# Design review: a minibinder for a Herpetosiphon DUF2690 domain-containing protein

## The starting design and how it sat

The starting design was a helical minibinder of 81 residues, set against several strands and neighbouring loops of a DUF2690 domain-containing protein from Herpetosiphon. All structures and binding outcomes described here were computed, not measured.

Target sequence: MMIQSPVSTYAATCSGTGCNGKDPQASGCASGATTVATAYFTGGYVELRWSATCQTNWARVVSTSGNKYLKAYIVQQNVGELYASNVYGQSTYSPMKYAPTGQIYIQACGFMATQPNTDVGSGNCTGFY

Starting binder sequence: MSLVELMVRAAFRSGFNPAELRKVLEEYAKEHGISVEEAKRRFIEEAEKIIKEGKVSELFKRILKGDSGYLRLLIRKVKEL

Computed backbone of the complex, before any changes:
Amino acid sequence: MMIQSPVSTYAATCSGTGCNGKDPQASGCASGATTVATAYFTGGYVELRWSATCQTNWARVVSTSGNKYLKAYIVQQNVGELYASNVYGQSTYSPMKYAPTGQIYIQACGFMATQPNTDVGSGNCTGFY
Amino acid sequence: MSLVELMVRAAFRSGFNPAELRKVLEEYAKEHGISVEEAKRRFIEEAEKIIKEGKVSELFKRILKGDSGYLRLLIRKVKEL
């Protein structure tokens, strides 16, 4: 059945700080990821995602109110915004940050608007985890 | 350091923890001989001015990386105190 078998079905193409700024789907880190926290806002929500495989966090924003101009981004405690994704659609997710438990604390933030290139809209952030 | 800078640093430190935000406003109020309500009003007025004048990116270059969406959220959280 298996013609070629990776060592693991959830093996990632990056490790440690080499995952910083990488895409969680393309890297394989998103496989088996969990949601640590969710913050709600009018017409949508933002999730703080966690990959135990990669020990990375990223933000995922979802519109529950149709296609919107979305921003998903993560903030590192006492550093500020690290990575962001801006998309027109119903969901998007940020690049990830290597954030081993107890060492690096990440907050997921989301924003959405009906117009591009505006700060007028809705959004929220999780806490730092 | 300006009140807006103090509040943004508290947000980046605490994730908008109401007790931490309130503590900064209380300390500022005591230092400046004003009420906490006046400190809240000054924060909101100054933050809204920064947004209206398009100076948010200049602010965050001096503090920590952030944007106007984060600042608008902080304004909302302070109003809820």

On binder helix 1, F12 rested against target V75 and G80 and shared a backbone hydrogen bond with target N78, while the backbone of R13 bonded to target Q77. Binder F16, in the following loop, lay on target C125. Around the end of helix 4, binder L64 met target N78 and V79, K65 paired its backbone with that of target E81, and D67 formed a salt bridge with target K71 while sitting near the like charge of E81.

On binder helix 5, S68 and R72 engaged target D119. Y70 hydrogen-bonded to target Q107 and covered target C109 and C125, and L73 leaned on target N124 and C125.

Each variant was made from the working design, meaning the best one up to that point. Mutations always refer to binder positions.

## Helix 4 and the target strand at E81

The I63M variant was predicted to bind more tightly than the starting design. On helix 4, I63 had made no lasting contact with the target, whereas M63 formed a backbone-to-backbone hydrogen bond with target E81. Binder S68 also gained a backbone hydrogen bond to target D119. Since the new bonds involved the main chain, the flexible methionine probably helped indirectly, by letting the binder settle against the strand. I63M entered the working design.

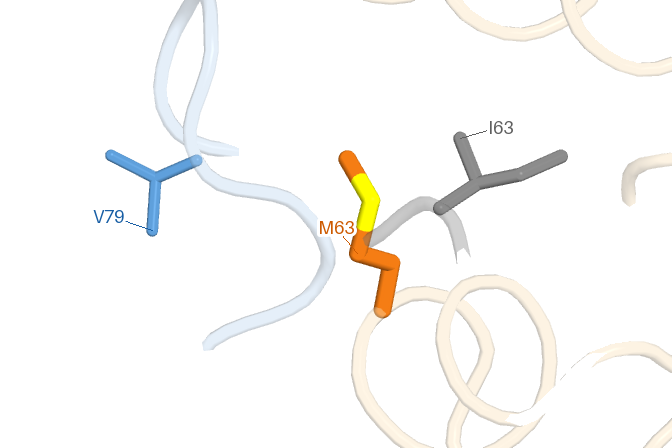
I63M near target V79, with the old binder laid onto the new pose, the old side chain in gray, the new one in orange and the target in blue. Dashes in these pictures mark polar contacts in a single prediction; the text counts only contacts that most of the models share.

M63E+Y70D seemed to diminish predicted affinity sharply. M63 had bonded to target E81, and Y70 on helix 5 had bonded to target Q107 while covering target Y73, C109 and C125. The variant could not be placed reliably on the target. Swapping a ring for a short acid over a largely nonpolar patch was a plausible cause, though so was adding an acid near E81.

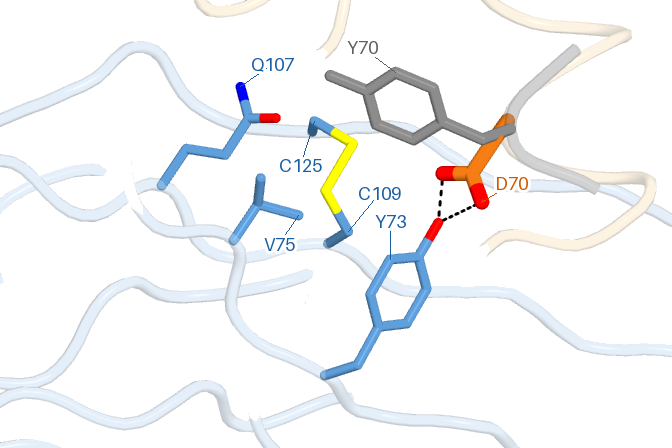
Y70D among target Y73, V75, Q107, C109 and C125.

## Helix 1, its loop and helix 5

Predicted affinity for R13I+R76H was badly compromised. R13 on helix 1 had bonded through its backbone to target Q77, and R76 on helix 5 had bonded to the backbone of target G123. No dependable pose emerged. Histidine may have been too short to replace R76, but the two effects could not be separated.

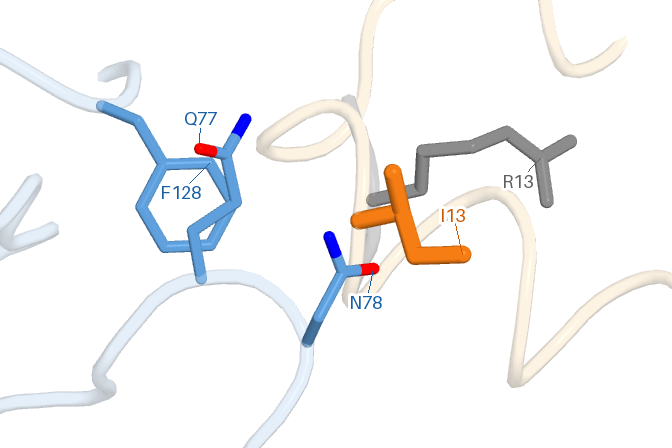
R13I, laid onto the earlier pose, with target Q77, N78 and F128.

With A11L, the modelled binder appeared to hold the target far less tightly. A11 on helix 1 had only grazed target F128, yet leucine left the binding mode uncertain. Its branched side chain may have been hard to accommodate, although the contacts did not show why.

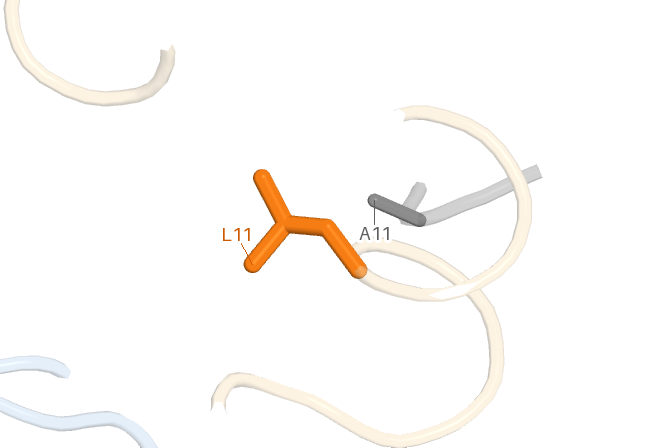
A11L, with no target residue near enough to be drawn.

A11I+R72F likely made a much looser binder, according to the prediction. A11 had brushed target F128, and R72 on helix 5 had formed a salt bridge with target D119; the variant had no well-defined position. Phenylalanine cannot pair with an acid, and isoleucine again put a branched residue at position 11, so either could have done the damage.

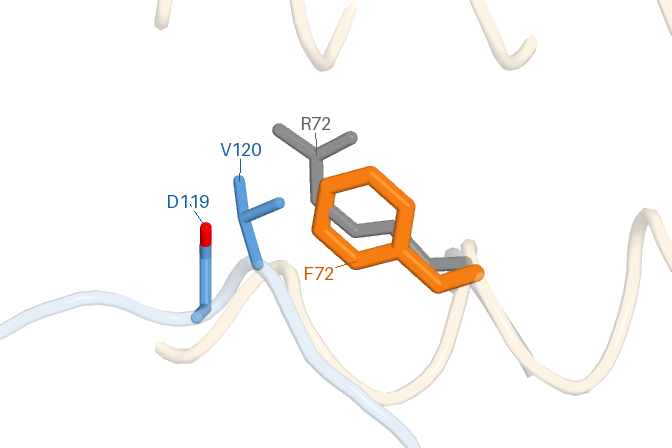
R72F, superposed on the earlier pose, beside target D119 and V120.

The R13Y+Y70V variant was expected to bind far less tightly than the working design. It altered both the residue that bonded to target Q77 and the ring that spanned target Y73, C109 and C125, and it gave no reliable complex. Valine lacks tyrosine's reach and its hydroxyl for target Q107, which may explain part of the loss.

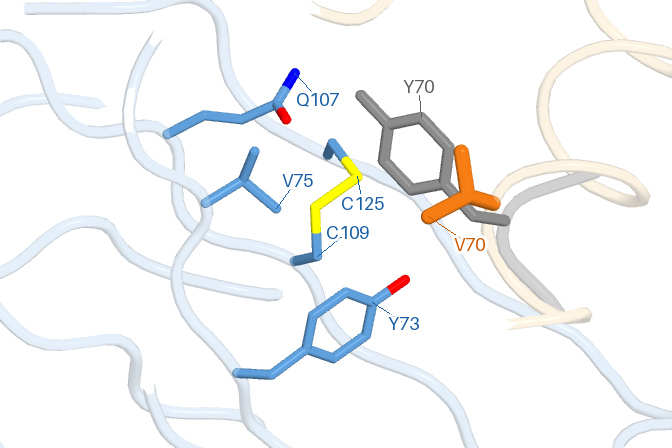
Y70V, laid onto the earlier pose, with target Y73, V75, Q107, C109 and C125.

K65Y+Y70F seemed to reduce computed affinity greatly. Binder K65, in the loop after helix 4, had rested on target E81, and Y70 had bonded to target Q107. The new contacts could not be established. Phenylalanine keeps the ring and drops the hydroxyl, suggesting that the Q107 bond mattered, but the tyrosine at position 65 could equally have been responsible.

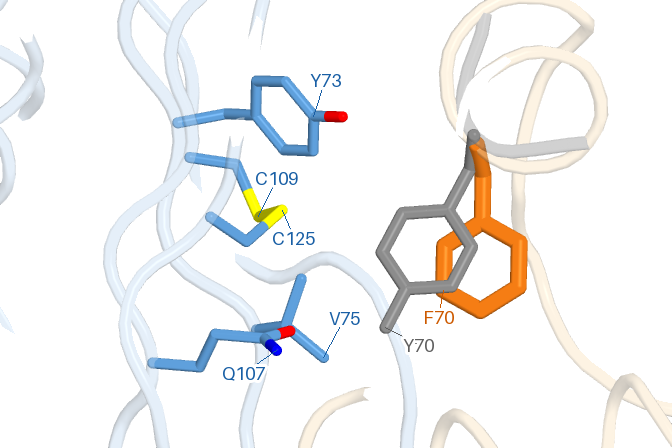
Y70F, overlaid on the earlier pose, among target Y73, V75, Q107, C109 and C125.

For R13L+G15D, predicted affinity was severely compromised. R13 had bonded to target Q77, while G15, in the loop after helix 1, had lightly touched target Q107, T126, G127 and F128. The variant found no convincing pose. An aspartate may have crowded this close approach or disfavored a turn that glycine permits, though R13L was not ruled out.

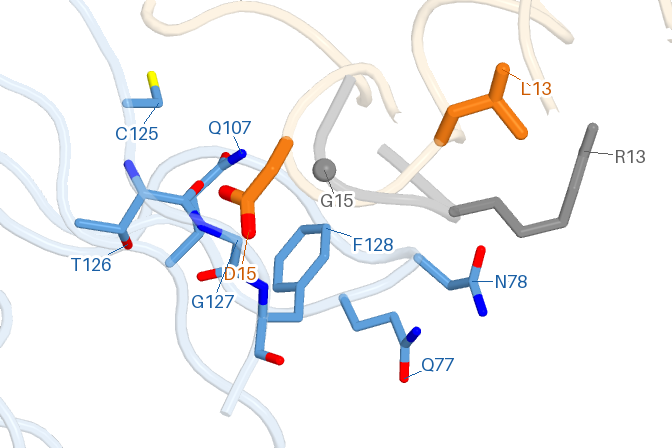
G15D and R13L, laid onto the earlier pose, with target Q77, N78, Q107 and C125 through F128.

## The target surface around C125

With F16G, the binder appeared in the model to bind much less tightly. The loop residue F16 had lain against target C125, and without its side chain the complex was poorly defined. Lost nonpolar contact and a floppier loop were both reasonable explanations.

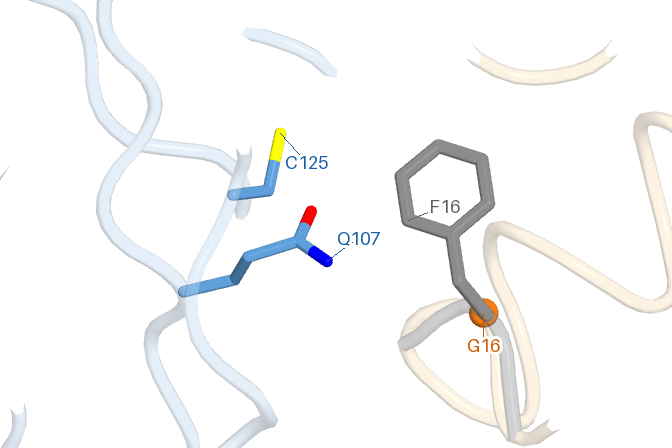
F16G, superposed on the earlier pose, near target Q107 and C125.

F16L+L73F likely made the binder tighter than the working design, as modelled. L16 kept the contact with target C125. On helix 5, F73 retained leucine's contacts with target N124 and C125 and extended to G123. Binder G15 gained a backbone hydrogen bond to target Q107, and binder Y70 now pressed against Q107 as well. A smaller residue in the loop and a larger one on the helix may have shared this surface better, but neither was tested alone. Both joined I63M in the working design.

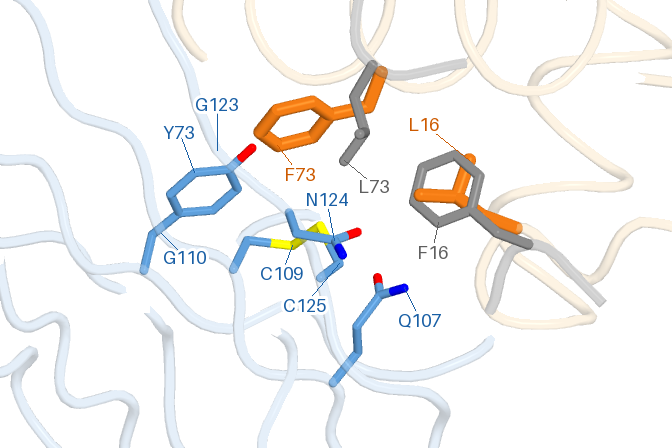
L73F and F16L with target Y73, Q107, C109, G110, G123, N124 and C125.

## Helix 2, the loop after helix 4 and helix 5

The E26R variant was predicted to bind far less tightly than the working design. Neither residue at this helix 2 position made steady contact with the target, but binder Y70 lost its packing against target Y73. The charge reversal might have disturbed the binder's own helices; the contacts alone did not explain so large a loss.

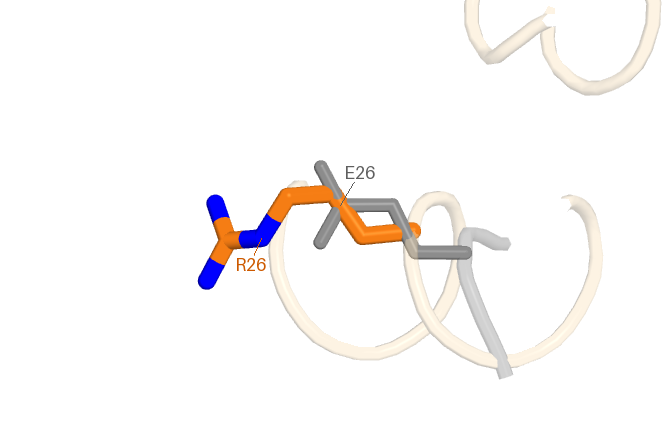
E26R, with no target residue close enough to be shown.

K65A+F73P seemed to weaken predicted affinity drastically. It removed the side chain lying on target E81 and the ring covering target G123, N124 and C125, and no trustworthy pose remained. Proline tends to break helices and may also have distorted helix 5, although its share of the loss was not isolated.

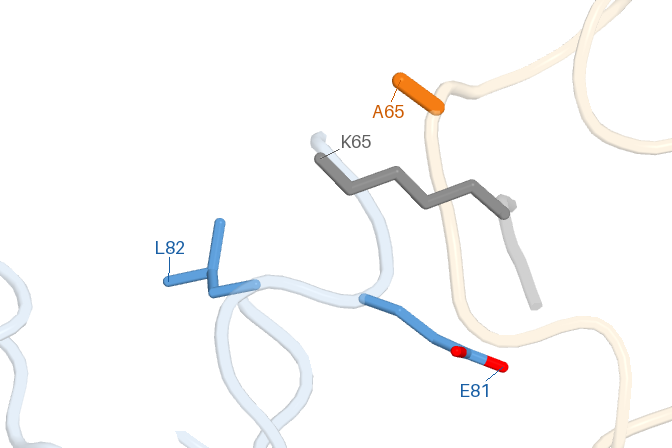
K65A, laid onto the earlier pose, beside target E81 and L82.

Computed affinity for A11M+G69I was essentially unaltered. M11 only skimmed target F128, as alanine had. On helix 5, G69 had made glancing contact with target Y73 and D119, whereas I69 sat against target F111 and D119. Meanwhile, binder G15 lost its bond to target Q107 and binder L16 came off target C125, so gains and losses may have cancelled. The tolerance of methionine, at least in this pairing, suggested that shape mattered more than size at position 11. Neither mutation was kept.

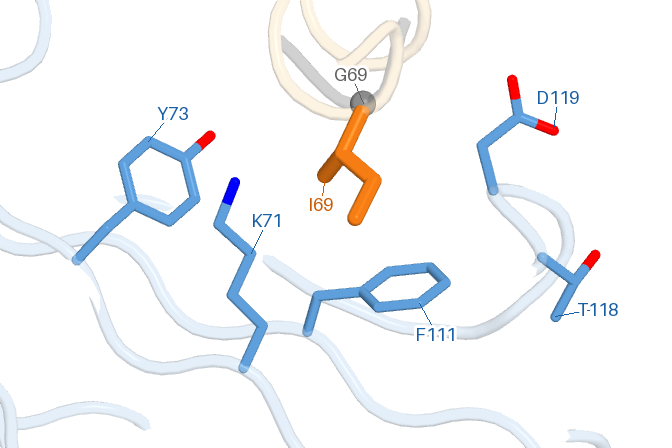
G69I among target K71, Y73, F111, T118 and D119.

With K65T, the binder's predicted hold on the target was much weaker. K65 had packed against target E81, while T65 made only faint contact with target E81, L82 and A84. This single mutation showed that the loop position mattered, probably because lysine's long, positively charged side chain suited the glutamate better than a short, branched one.

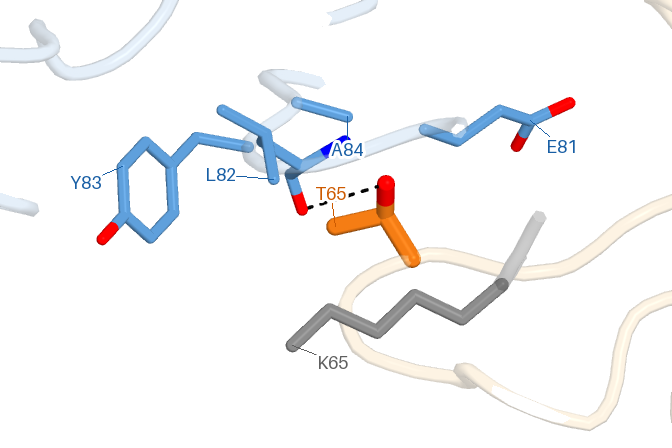
K65T with target E81, L82, Y83 and A84, the old binder laid onto the new pose.

F73H likely made a far looser binder, by computation. Binder F73 had covered target G123, N124 and C125, and with histidine the placement became unreliable. Since leucine had also served here, the patch seemed to need a nonpolar side chain more than a ring as such.

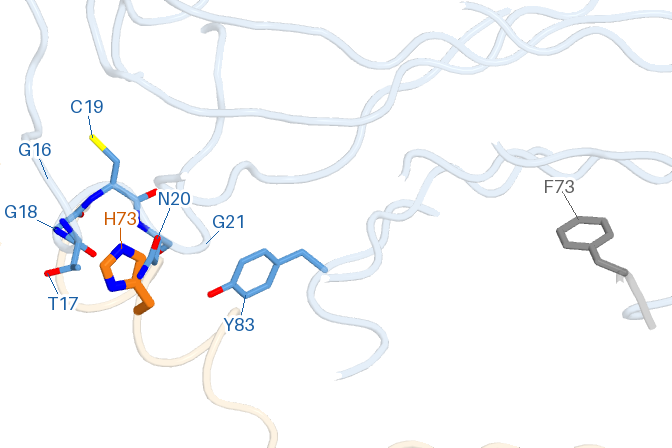
F73H, laid onto the earlier pose, with target G16 through G21 and Y83.

## Helices 1, 4 and 5 across the target strands

The F12L+V78I variant was expected to bind more tightly than the working design. On helix 1, L12 kept the backbone hydrogen bond with target N78 and the contact with target G80, but gave up phenylalanine's contact with target V75. Binder position 78, on helix 5, had no lasting target contact before or after. The contacts did not explain the gain, and better packing within the binder was only a possibility. Both mutations were carried forward.

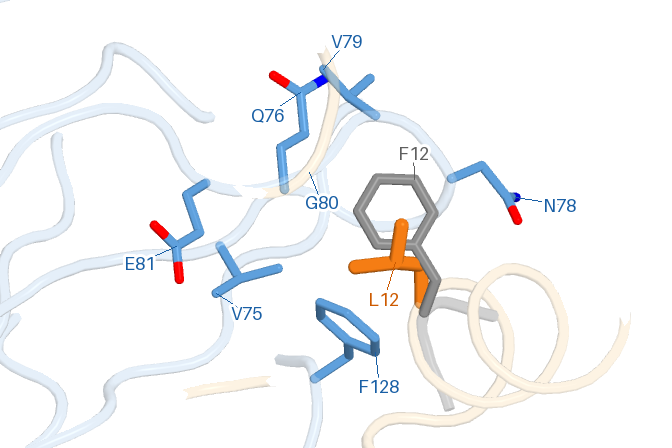
F12L with target V75, Q76, N78, V79, G80, E81 and F128.

M63A seemed to cut modelled affinity steeply. The backbone hydrogen bond between helix 4 and target E81 disappeared, and a new contact between binder F73 and target C109 did not compensate. Alanine and isoleucine both lacked that bond, suggesting that methionine's long, unbranched side chain helped position the backbone.

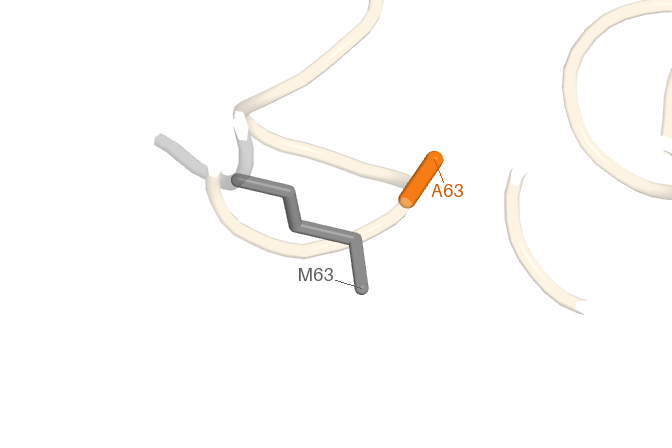
M63A, with the old binder laid onto the new pose and no target residue near enough to draw.

Predicted affinity for L12T+F73Y was heavily compromised. L12 had met target N78 and G80, F73 had covered target G123 through C125, and the variant had no settled pose. Each mutation brought a hydroxyl into a position that had worked with nonpolar residues, and either may have been costly to bury.

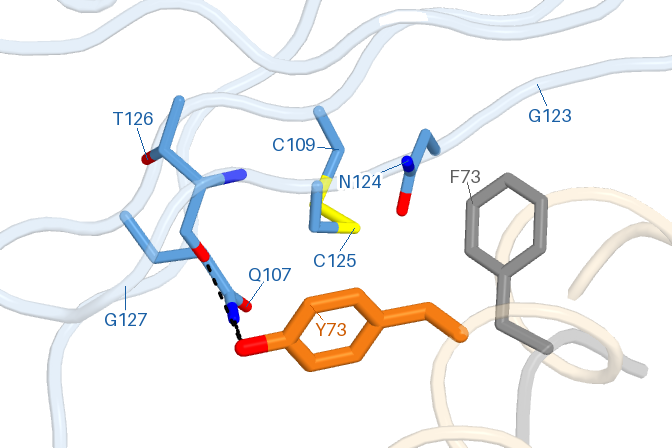
F73Y with target Q107, C109, G123 and N124 through G127.

With S14V+R72W, the binder appeared to bind less tightly in the prediction. Position 14 on helix 1 only grazed target F128 with either residue. On helix 5, W72 still lay against target D119 but could not make arginine's salt bridge. That loss was the likelier cause, though S14V may have contributed. The pair was not adopted.

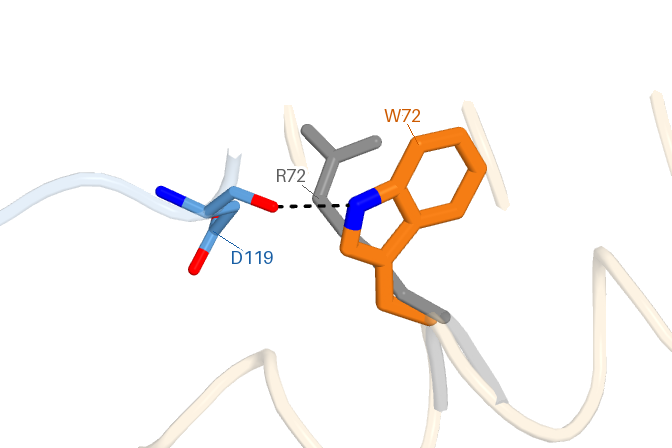
R72W beside target D119.

## The whole interface

The best design overall carried F12L+F16L+I63M+L73F+V78I. It was predicted to bind far better than the starting design, with a confidently modelled interface.

Final binder sequence: MSLVELMVRAALRSGLNPAELRKVLEEYAKEHGISVEEAKRRFIEEAEKIIKEGKVSELFKRMLKGDSGYLRFLIRKIKEL

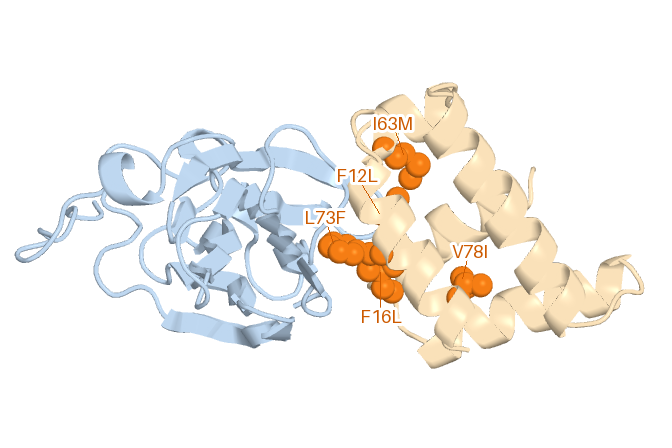
The whole final complex, with the target in pale blue, the binder in pale orange and the side chains that differ from the start as orange spheres.

The predictions favored nonpolar cover over target C109, C125 and their neighbours. The best arrangement had leucine at binder position 16, phenylalanine at 73 and tyrosine at 70, which also bonded to target Q107, as did the backbone of binder G15. Every replacement of Y70 fared badly, though always alongside another mutation.

Along target Q77 to E81, they favored backbone hydrogen bonds from binder positions 12, 13 and 63, with a nonpolar residue at 12, methionine at 63 and lysine at 65. Polar contacts completed the site: binder D67 with target K71, binder S68 and R72 with target D119, and binder R76 with the backbone of target G123.

Single mutations argued against leucine at binder position 11, glycine at 16, alanine at 63, threonine at 65 and histidine at 73, and against arginine at 26 despite its lack of steady target contact. Paired mutations suggested, less firmly, avoiding an acid at 15, proline at 73, hydroxyl groups at 12 or 73, and aromatic replacements for the arginine at 72.